# Reading a nanobody interface on a flavin reductase

The target is a flavin reductase from Micromonospora, a member of a group of enzymes that use a nicotinamide cofactor to reduce flavins. The sequence shown may be only one domain of it.

Target sequence: MNGGTRPHPASPDDHLPVTADWICSTCGADWPCATKQSRLLEEYGHDRAALGVYLASCLAAASAELRRVPVDVLQQRFTGWLPRQRRPF

The site is mostly a helical surface lined with small or nonpolar residues: Ala49, Ala50, Val53, Ala56, Ala60 and Ala61, with Tyr54, Ser57 and Cys58 among them. Tyr44 lies on a helix too, while nearby loops add Pro17, Thr19, Trp22 and His46.

The binder is a nanobody, a single antibody domain that usually meets its target through three loops, CDR1 to CDR3. Numbering runs sequentially along each chain, not by an antibody scheme.

Starting binder: QVQLVESGGGLVQAGGSLRLSCVVSGSISGPHVEGWYRQAPGKQRELVAAILEASMFYYVDSVKGRFTISKDNAKKTVYLQMNSLKPEDTADYFCNLPDPFSGGSRVWGQGTQVTVSS

Here is the predicted structure of the unmutated complex.
């Protein structure tokens, strides 16, 4: 019988932020990277309030570490990619 | 890794109060949201209340003025005080503390059932 032991794998594609620069651990882009953005949208689904609150918390923490970056730039980076409802004319 | 145990649910008459507790164990480092969610029968789970960094709070409109989220860091516990309960508050209640430095999807506990009778 094959008794192979599968080691508990690290998840190298988790796309986690690296403090204190908030760079993606997997792809090296500014976090949240494009892959993480897509995964967050899928995970949170319709619960836009929950995703917004999560990203706002991340933004607050990132602002404390990225003090030289203007807050409006960070706001766009963390929340500006969120889909918004198309408005009628 | 964070583990969560919700408690404090039960059956209560409309107008009554309950206090939910979420005991948090495991490593809690860096930014995270302390949040309470609920899922009513046949509906999707929704955020009810949250604590953000800098003592900012979120409440869904239907509970504003009635529910209060709080935390006790020494006890590693997040609370939801629910006053003036209504039958539409009937749901399973869950806490969750999403953390950008943890891999994988959010992990949910068993929750605690709140039933509000009219």
């Amino acid at each position: 019988m094959n008794g192979g032991t599968r080691p508990h794998p690290a998840s190298p594609d988790d796309h986690l932020p690296v403090t204190a620069d908030w760079i993606c651990s997997t792809c090296g882009a500014d976090w949240p990277c494009a892959t993480k953005q897509s995964r967050l949208l899928e995970e949170y689904g319709h619960d836009r309030a929950a995703l917004g609150v999560y990203l706002a918390s991340c933004l607050a923490a990132a602002s404390a570490e990225l003090r030289r970056v203007p807050v409006d730039v960070l706001q766009q980076r963390f929340t500006g990619w969120l889909p918004r409802q198309r408005r009628p004319f | 890794q964070v583990q969560l145990v919700e408690s404090g649910g039960g059956l209560v008459q409309a107008g009554g109060s309950l206090r939910l507790s979420c005991v948090v164990s495991g490593s809690i480092s860096g930014p995270h949201v302390e949040g309470w969610y609920r899922q009513a029968p046949g509906k999707q789970r929704e955020l009810v209340a949250a604590i953000l960094e800098a003592s900012m709070f979120y409440y869904v409109d239907s509970v504003k003025g009635r529910f209060t989220i709080s935390k006790d860091n020494a006890k590693k516990t997040v609370y939801l005080q629910m006053n003036s309960l209504k039958p539409e508050d009937t749901a399973d209640y869950f806490c969750n503390l999403p953390d950008p430095f943890s891999g994988g999807s959010r992990v949910w506990g068993q929750g605690t059932q709140v039933t509000v009778s009219s």

Every structure and every binding outcome described here was computed by a prediction model; none was measured. Each step changes the running best, which is replaced only when a variant is predicted to bind better.

## Step 1: Pro31Leu/Ala50Val

Binder Pro31, in CDR1, rests against target Ala61. Binder Ala50, at the start of CDR2, only grazes target Val53. Both changes enlarge a nonpolar side chain.

The pair comes out far behind in the prediction, so the starting design stays the running best. The model finds no reliable placement for the variant, leaving no new contacts to interpret. Extra bulk may fit poorly here, but the pair cannot show which change matters.

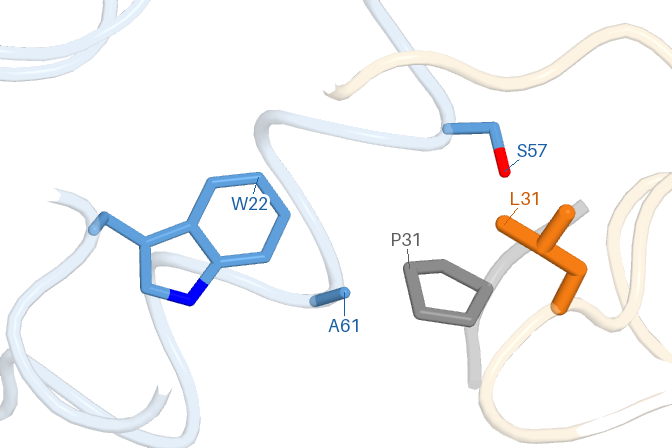
Pro31Leu, with the old side chain in gray, the new one in orange and target residues Trp22, Ser57 and Ala61 in blue. In every panel, a dashed line is a polar contact in that particular model; the text follows the consensus of the predictions, so the two can differ.

## Step 2: Val33Ala/Glu53Ala

Val33, in the binder's CDR1, makes nonpolar contact with target Val53. Glu53, in CDR2, lies at the edge of target Ser57. Alanine shortens both side chains and removes the glutamate's charge.

This variant is predicted to bind far worse, and the running best is unchanged. Again the model offers no dependable pose. Losing nonpolar surface at position 33 could contribute, though the glutamate changed too.

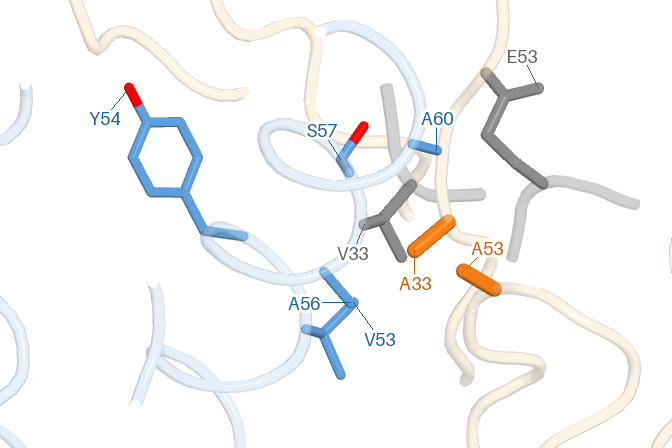
Val33Ala and Glu53Ala, shown with target residues Val53, Tyr54, Ala56, Ser57 and Ala60.

## Step 3: Tyr58Phe/Gly104Arg

Tyr58, in CDR2, lies against target Ala49 and Val53. Gly104, in CDR3, comes near target Asp14 without a firm contact. One change removes a hydroxyl; the other adds a long, positively charged side chain.

Predicted affinity falls, plainly but not drastically, and the running best stands. Phe58 keeps Ala49 but exchanges Val53 for target Phe89, while Arg104 finds no lasting partner. The arginine's size and charge may be poorly accommodated, but the two effects are not separated.

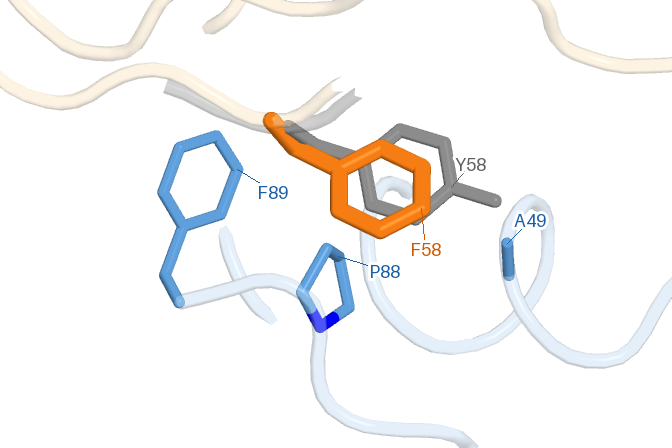
Tyr58Phe, with target residues Ala49, Pro88 and Phe89.

## Step 4: Pro98Leu/Pro100Ile

Both prolines are in CDR3. Pro98 sits against target Tyr54, and Pro100 reaches Pro17, Trp31, Tyr54 and Cys58. The changes replace rigid rings with more flexible nonpolar side chains.

The variant comes out ahead in the prediction and becomes the running best. The binder shifts on the target. Leu98 still meets Tyr54, while Ile100 now touches Ser57 and Cys58. Phe101 gains Ala61, and the backbones of Gly103 and Gly104 hydrogen-bond to Lys36 and Tyr54. In exchange, Pro31 and Val33 lose their packing contacts, and Leu47 loses its backbone hydrogen bond to Asp47. Greater side-chain flexibility may help CDR3 settle, but the credit belongs to the pair.

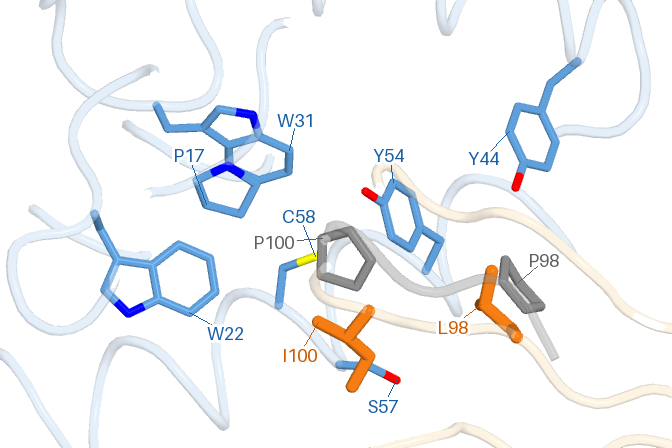
Pro98Leu and Pro100Ile, with target residues Pro17, Trp22, Trp31, Tyr44, Tyr54, Ser57 and Cys58.

## Step 5: Ile100Trp/Gly103Trp

Ile100 rests on target Ser57 and Cys58. Gly103 has no side chain, but its backbone hydrogen-bonds to target Lys36. Tryptophan puts a large aromatic ring at each position.

The double variant is a far poorer predicted binder and is not carried forward. No trustworthy pose emerges. Two large rings may be too much for this stretch of CDR3, though either one could be responsible.

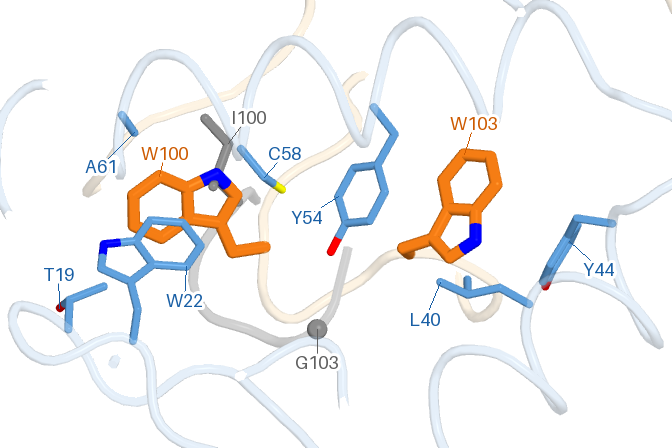
Ile100Trp and Gly103Trp, with target residues Thr19, Trp22, Leu40, Tyr44, Tyr54, Cys58 and Ala61.

## Step 6: Val33Met/Leu98Phe

In the running best, Val33 touches target Val53 and Ser57 only lightly, while Leu98 lies firmly against Tyr54. Methionine is longer than valine; phenylalanine brings an aromatic ring.

Predicted affinity falls sharply, and the running best remains. The model cannot place this variant reliably, so the contacts do not explain the result. Both new side chains are nonpolar, so greasiness alone is evidently not enough.

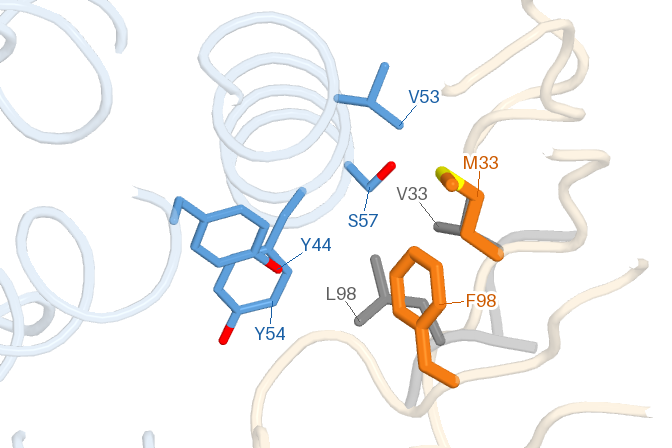
Val33Met and Leu98Phe, with target residues Tyr44, Val53, Tyr54 and Ser57.

## Step 7: Leu98Gln/Ile100Leu

Leu98 meets target Tyr54, and Ile100 meets Ser57 and Cys58. The first change introduces a polar side chain; the second only rearranges a nonpolar one.

The prediction puts this variant level with the running best, which is kept. Gln98 still touches Tyr54 and adds a hydrogen bond to Tyr44. Leu100 keeps both neighbors, and its backbone hydrogen-bonds to Tyr54. Glu53 also gains Ser57, but Phe101 loses Ala61 and Arg106 loses its hydrogen bond to Tyr44. These gains and losses may roughly cancel.

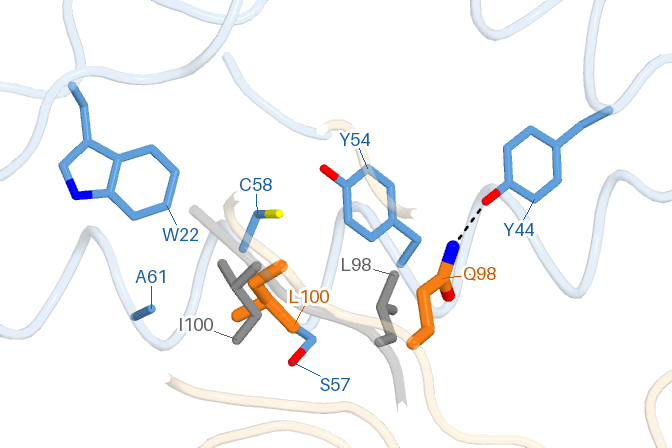
Leu98Gln and Ile100Leu, with target residues Trp22, Tyr44, Tyr54, Ser57, Cys58 and Ala61.

## Step 8: Phe101Leu/Arg106Thr

Phe101 packs among target Thr19, Trp22 and Ala61. Arg106, near the end of CDR3, hydrogen-bonds to Tyr44. The changes replace an aromatic ring with a smaller nonpolar group, and a long charged side chain with a short neutral one.

The variant falls behind in the prediction, and the running best holds. The binder adopts a different pose: Leu101 moves to Arg48 and Ala49, with a backbone-to-backbone hydrogen bond to Gln85, while Thr106 merely skims Gln75. Threonine's shorter reach may cost the Tyr44 contact, but this pair alone cannot assign the blame.

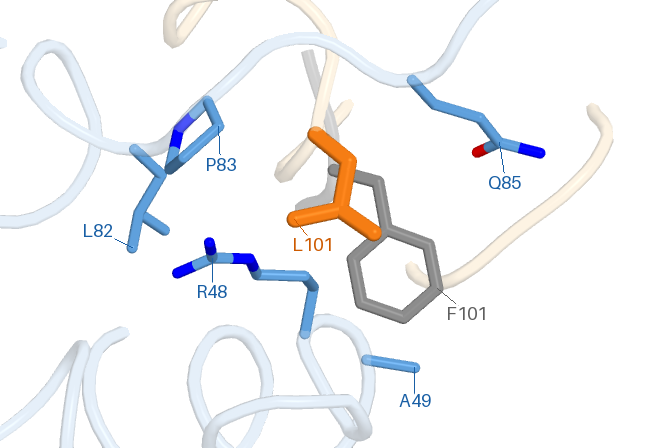
Phe101Leu, with target residues Arg48, Ala49, Leu82, Pro83 and Gln85.

## Step 9: Arg106Trp

Here Arg106 changes alone, from the same hydrogen bond to target Tyr44. Tryptophan replaces a flexible, charged chain with a bulky, uncharged aromatic one.

It is predicted to bind far worse, so Arg106 stays in the running best. No reliable pose is available for comparison. A plausible reading is that an uncharged ring cannot do arginine's polar work beside Tyr44.

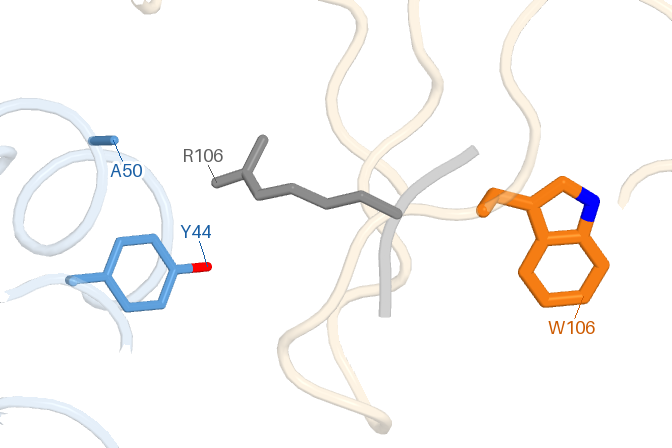
Arg106Trp, with target residues Tyr44 and Ala50.

## Step 10: Met56Arg/Asp99Asn

Neither Met56 in CDR2 nor Asp99 in CDR3 has a lasting target contact. The changes add a positive charge at one position and remove a negative charge at the other.

Predicted affinity is essentially unchanged, and the running best is retained. Arg56 and Asn99 also lack lasting contacts, though Leu47 now reaches target Ala50. The level result fits two side chains that contribute little directly.

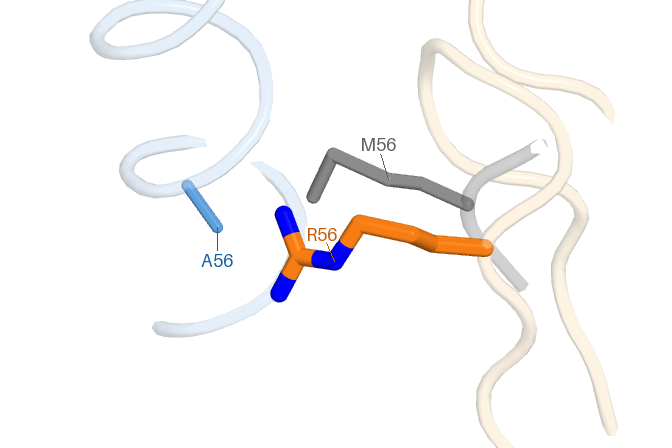
Met56Arg, with target residue Ala56.

## Step 11: Phe101Leu

This change is now tried alone. Phe101 again starts against target Thr19, Trp22 and Ala61.

The single change is predicted to bind better and joins the running best. Leu101 keeps Thr19 and Trp22 but gives up Ala61, so the contact list does not explain the gain; a smaller nonpolar side chain may simply fit more easily. Step 8 differs from this variant only by Arg106Thr, which suggests that losing the arginine was the costly part of that pair.

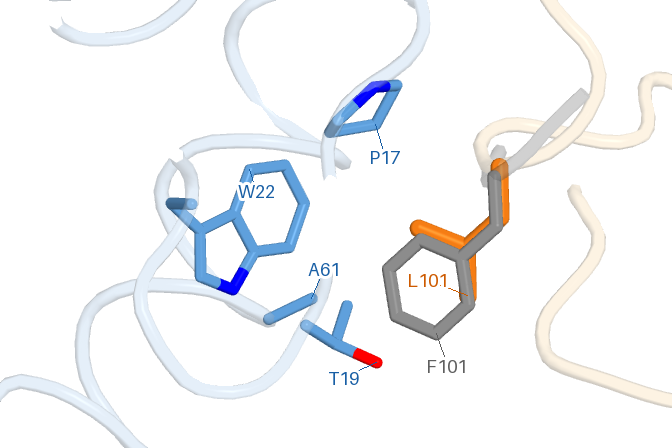
Phe101Leu, with target residues Pro17, Thr19, Trp22 and Ala61.

## Step 12: Val33Ile/Phe57Leu

Val33 lightly touches target Val53 and Ser57; Phe57, in CDR2, has no lasting target contact. Isoleucine slightly enlarges the first side chain, while leucine replaces the second one's ring.

The pair comes out far behind in the prediction and is set aside. Yet Ile33 sits more firmly on Val53 and Ser57, and Leu47 gains Ala50. The contacts do not explain the drop.

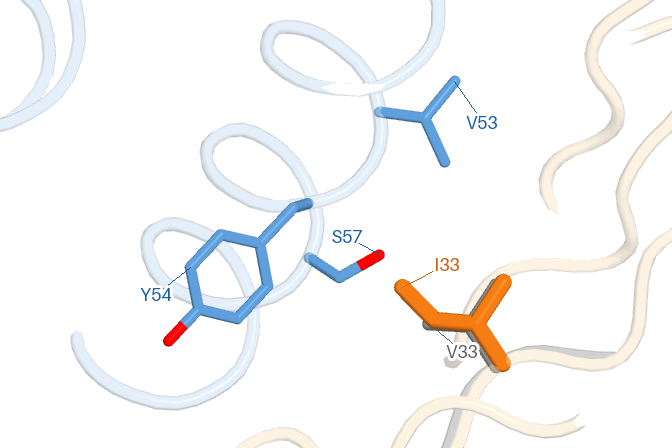
Val33Ile, with target residues Val53, Tyr54 and Ser57.

## Step 13: Gly104Arg

In the running best, the backbone of Gly104 hydrogen-bonds to target Tyr54. Arginine adds a long, charged side chain where there was none.

Alone, this change makes a far poorer predicted binder, and Gly104 is kept. Arg104 only brushes target His8. The backbone of Ile100 picks up a hydrogen bond to Tyr54, but Gly103 loses Lys36 and Arg106 loses its hydrogen bond to Tyr44. The added bulk may disturb the surrounding loop.

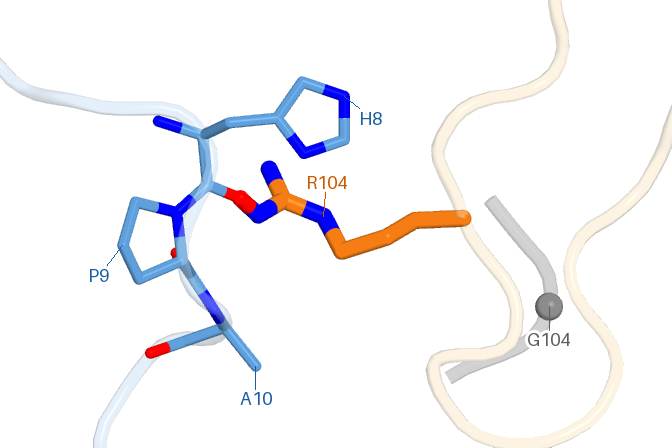
Gly104Arg, with target residues His8, Pro9 and Ala10.

## Step 14: Leu98Phe/Gly104Tyr

Leu98 rests on target Tyr54, to which the backbone of Gly104 also hydrogen-bonds. Both changes introduce aromatic rings.

Predicted affinity drops a long way, leaving the running best in place. In a shifted pose, Phe98 still meets Tyr54, but Tyr104 just skims His8. Leu47 gains Ala50, while Gly103 loses its hydrogen bond to Lys36. Bulk at position 104 is again a possible cause, though Phe98 may contribute.

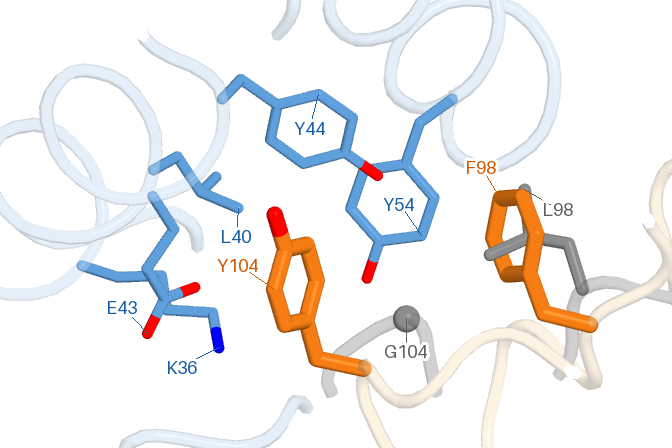
Leu98Phe and Gly104Tyr, with target residues Lys36, Leu40, Glu43, Tyr44 and Tyr54.

## Step 15: Gly104Arg/Arg106Glu

Gly104 offers its backbone hydrogen bond to target Tyr54; Arg106 both hydrogen-bonds to and packs against Tyr44. The second change reverses a charge.

This variant, too, is predicted to bind far worse, and the running best stays. Arg104 again grazes His8, and Glu106 holds no lasting contact. Ile100 gains a backbone hydrogen bond to Tyr54, while Gly103 loses Lys36. Since Gly104Arg alone already falls far behind, the glutamate's share is unclear.

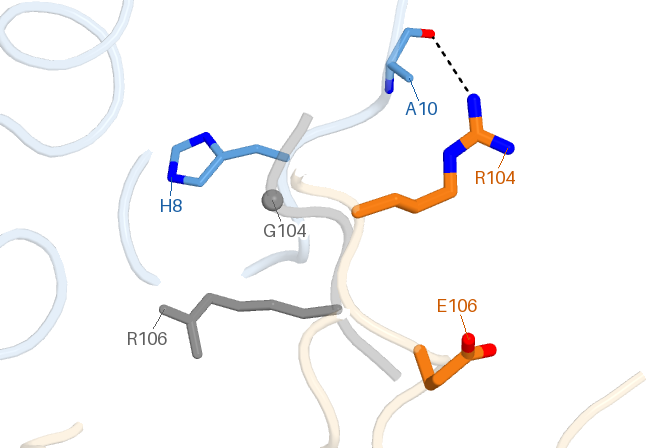
Gly104Arg and Arg106Glu, with target residues His8 and Ala10.

## Step 16: Tyr58Phe/Gly104Glu

Tyr58 sits on target Ala49 and Val53, and Gly104 makes its usual backbone hydrogen bond to Tyr54. The changes remove a hydroxyl and add a negatively charged side chain.

The pair is a far poorer predicted binder, so neither change is kept. Phe58 retains both neighbors, but Glu104 has no lasting contact. The pose shifts, Ile100 gains a backbone hydrogen bond to Tyr54, and Gly103 loses Lys36. Added size at position 104 is the likelier problem, though Phe58 is not cleared.

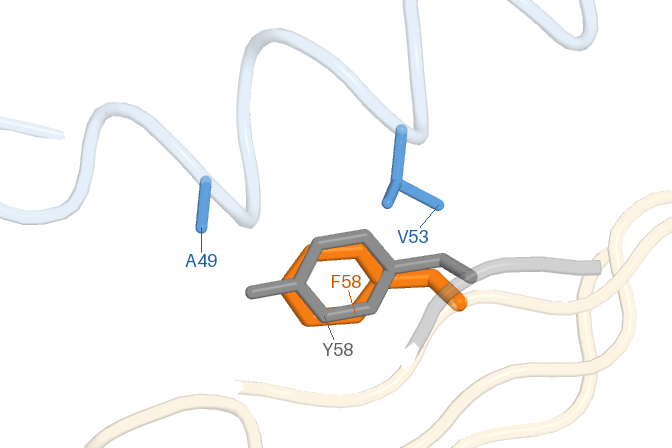
Tyr58Phe, with target residues Ala49 and Val53.

## The overall best design

The best design is the one from step 11, carrying Pro98Leu, Pro100Ile and Phe101Leu. It is predicted to bind far better than the starting design.

Final binder: QVQLVESGGGLVQAGGSLRLSCVVSGSISGPHVEGWYRQAPGKQRELVAAILEASMFYYVDSVKGRFTISKDNAKKTVYLQMNSLKPEDTADYFCNLLDILSGGSRVWGQGTQVTVSS

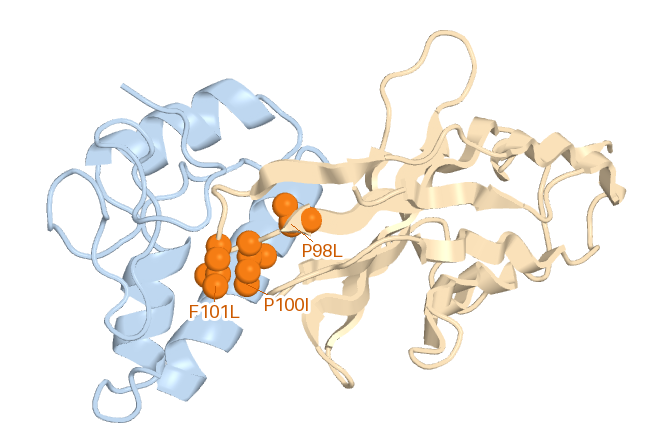
The whole final complex, with the target in pale blue, the binder in pale orange and the side chains that differ from the start as orange spheres.

## What this target wants from a binder

The predictions favor a CDR3 that combines modest nonpolar side chains with compact glycines and one well-placed arginine. Leu98 meets Tyr54, Ile100 covers Tyr54, Ser57 and Cys58, and Leu101 meets Thr19 and Trp22. Leucine at 101 is favored over phenylalanine by a direct test. Glutamine at 98 with leucine at 100 looks tolerable as a pair; phenylalanine at 98 and tryptophan at 100 appear only in losing pairs, so they deserve caution rather than a firm ban.

Keep Gly104 small: arginine fails there alone, and every variant with a larger residue at this position falls behind. Keep Gly103 as well, since its backbone reaches Lys36, although its replacement was tested only alongside another change. Arg106 suits Tyr44; tryptophan fails there alone, and threonine looks costly beside Leu101.

Around this core, Leu47, Leu52 and Tyr58 cover the nonpolar patch near Val53, while Gln44 hydrogen-bonds to His46. Leu47, Leu52 and Gln44 were never varied, so their importance is inferred from contacts alone. Val33 is best left alone, because all its replacements sit in losing pairs, but its own role is unresolved. Positions 56 and 99 seem more forgiving. Above all, the predictions favor fit over sheer size: more bulk, or even more contacts, does not reliably bring a better predicted binder.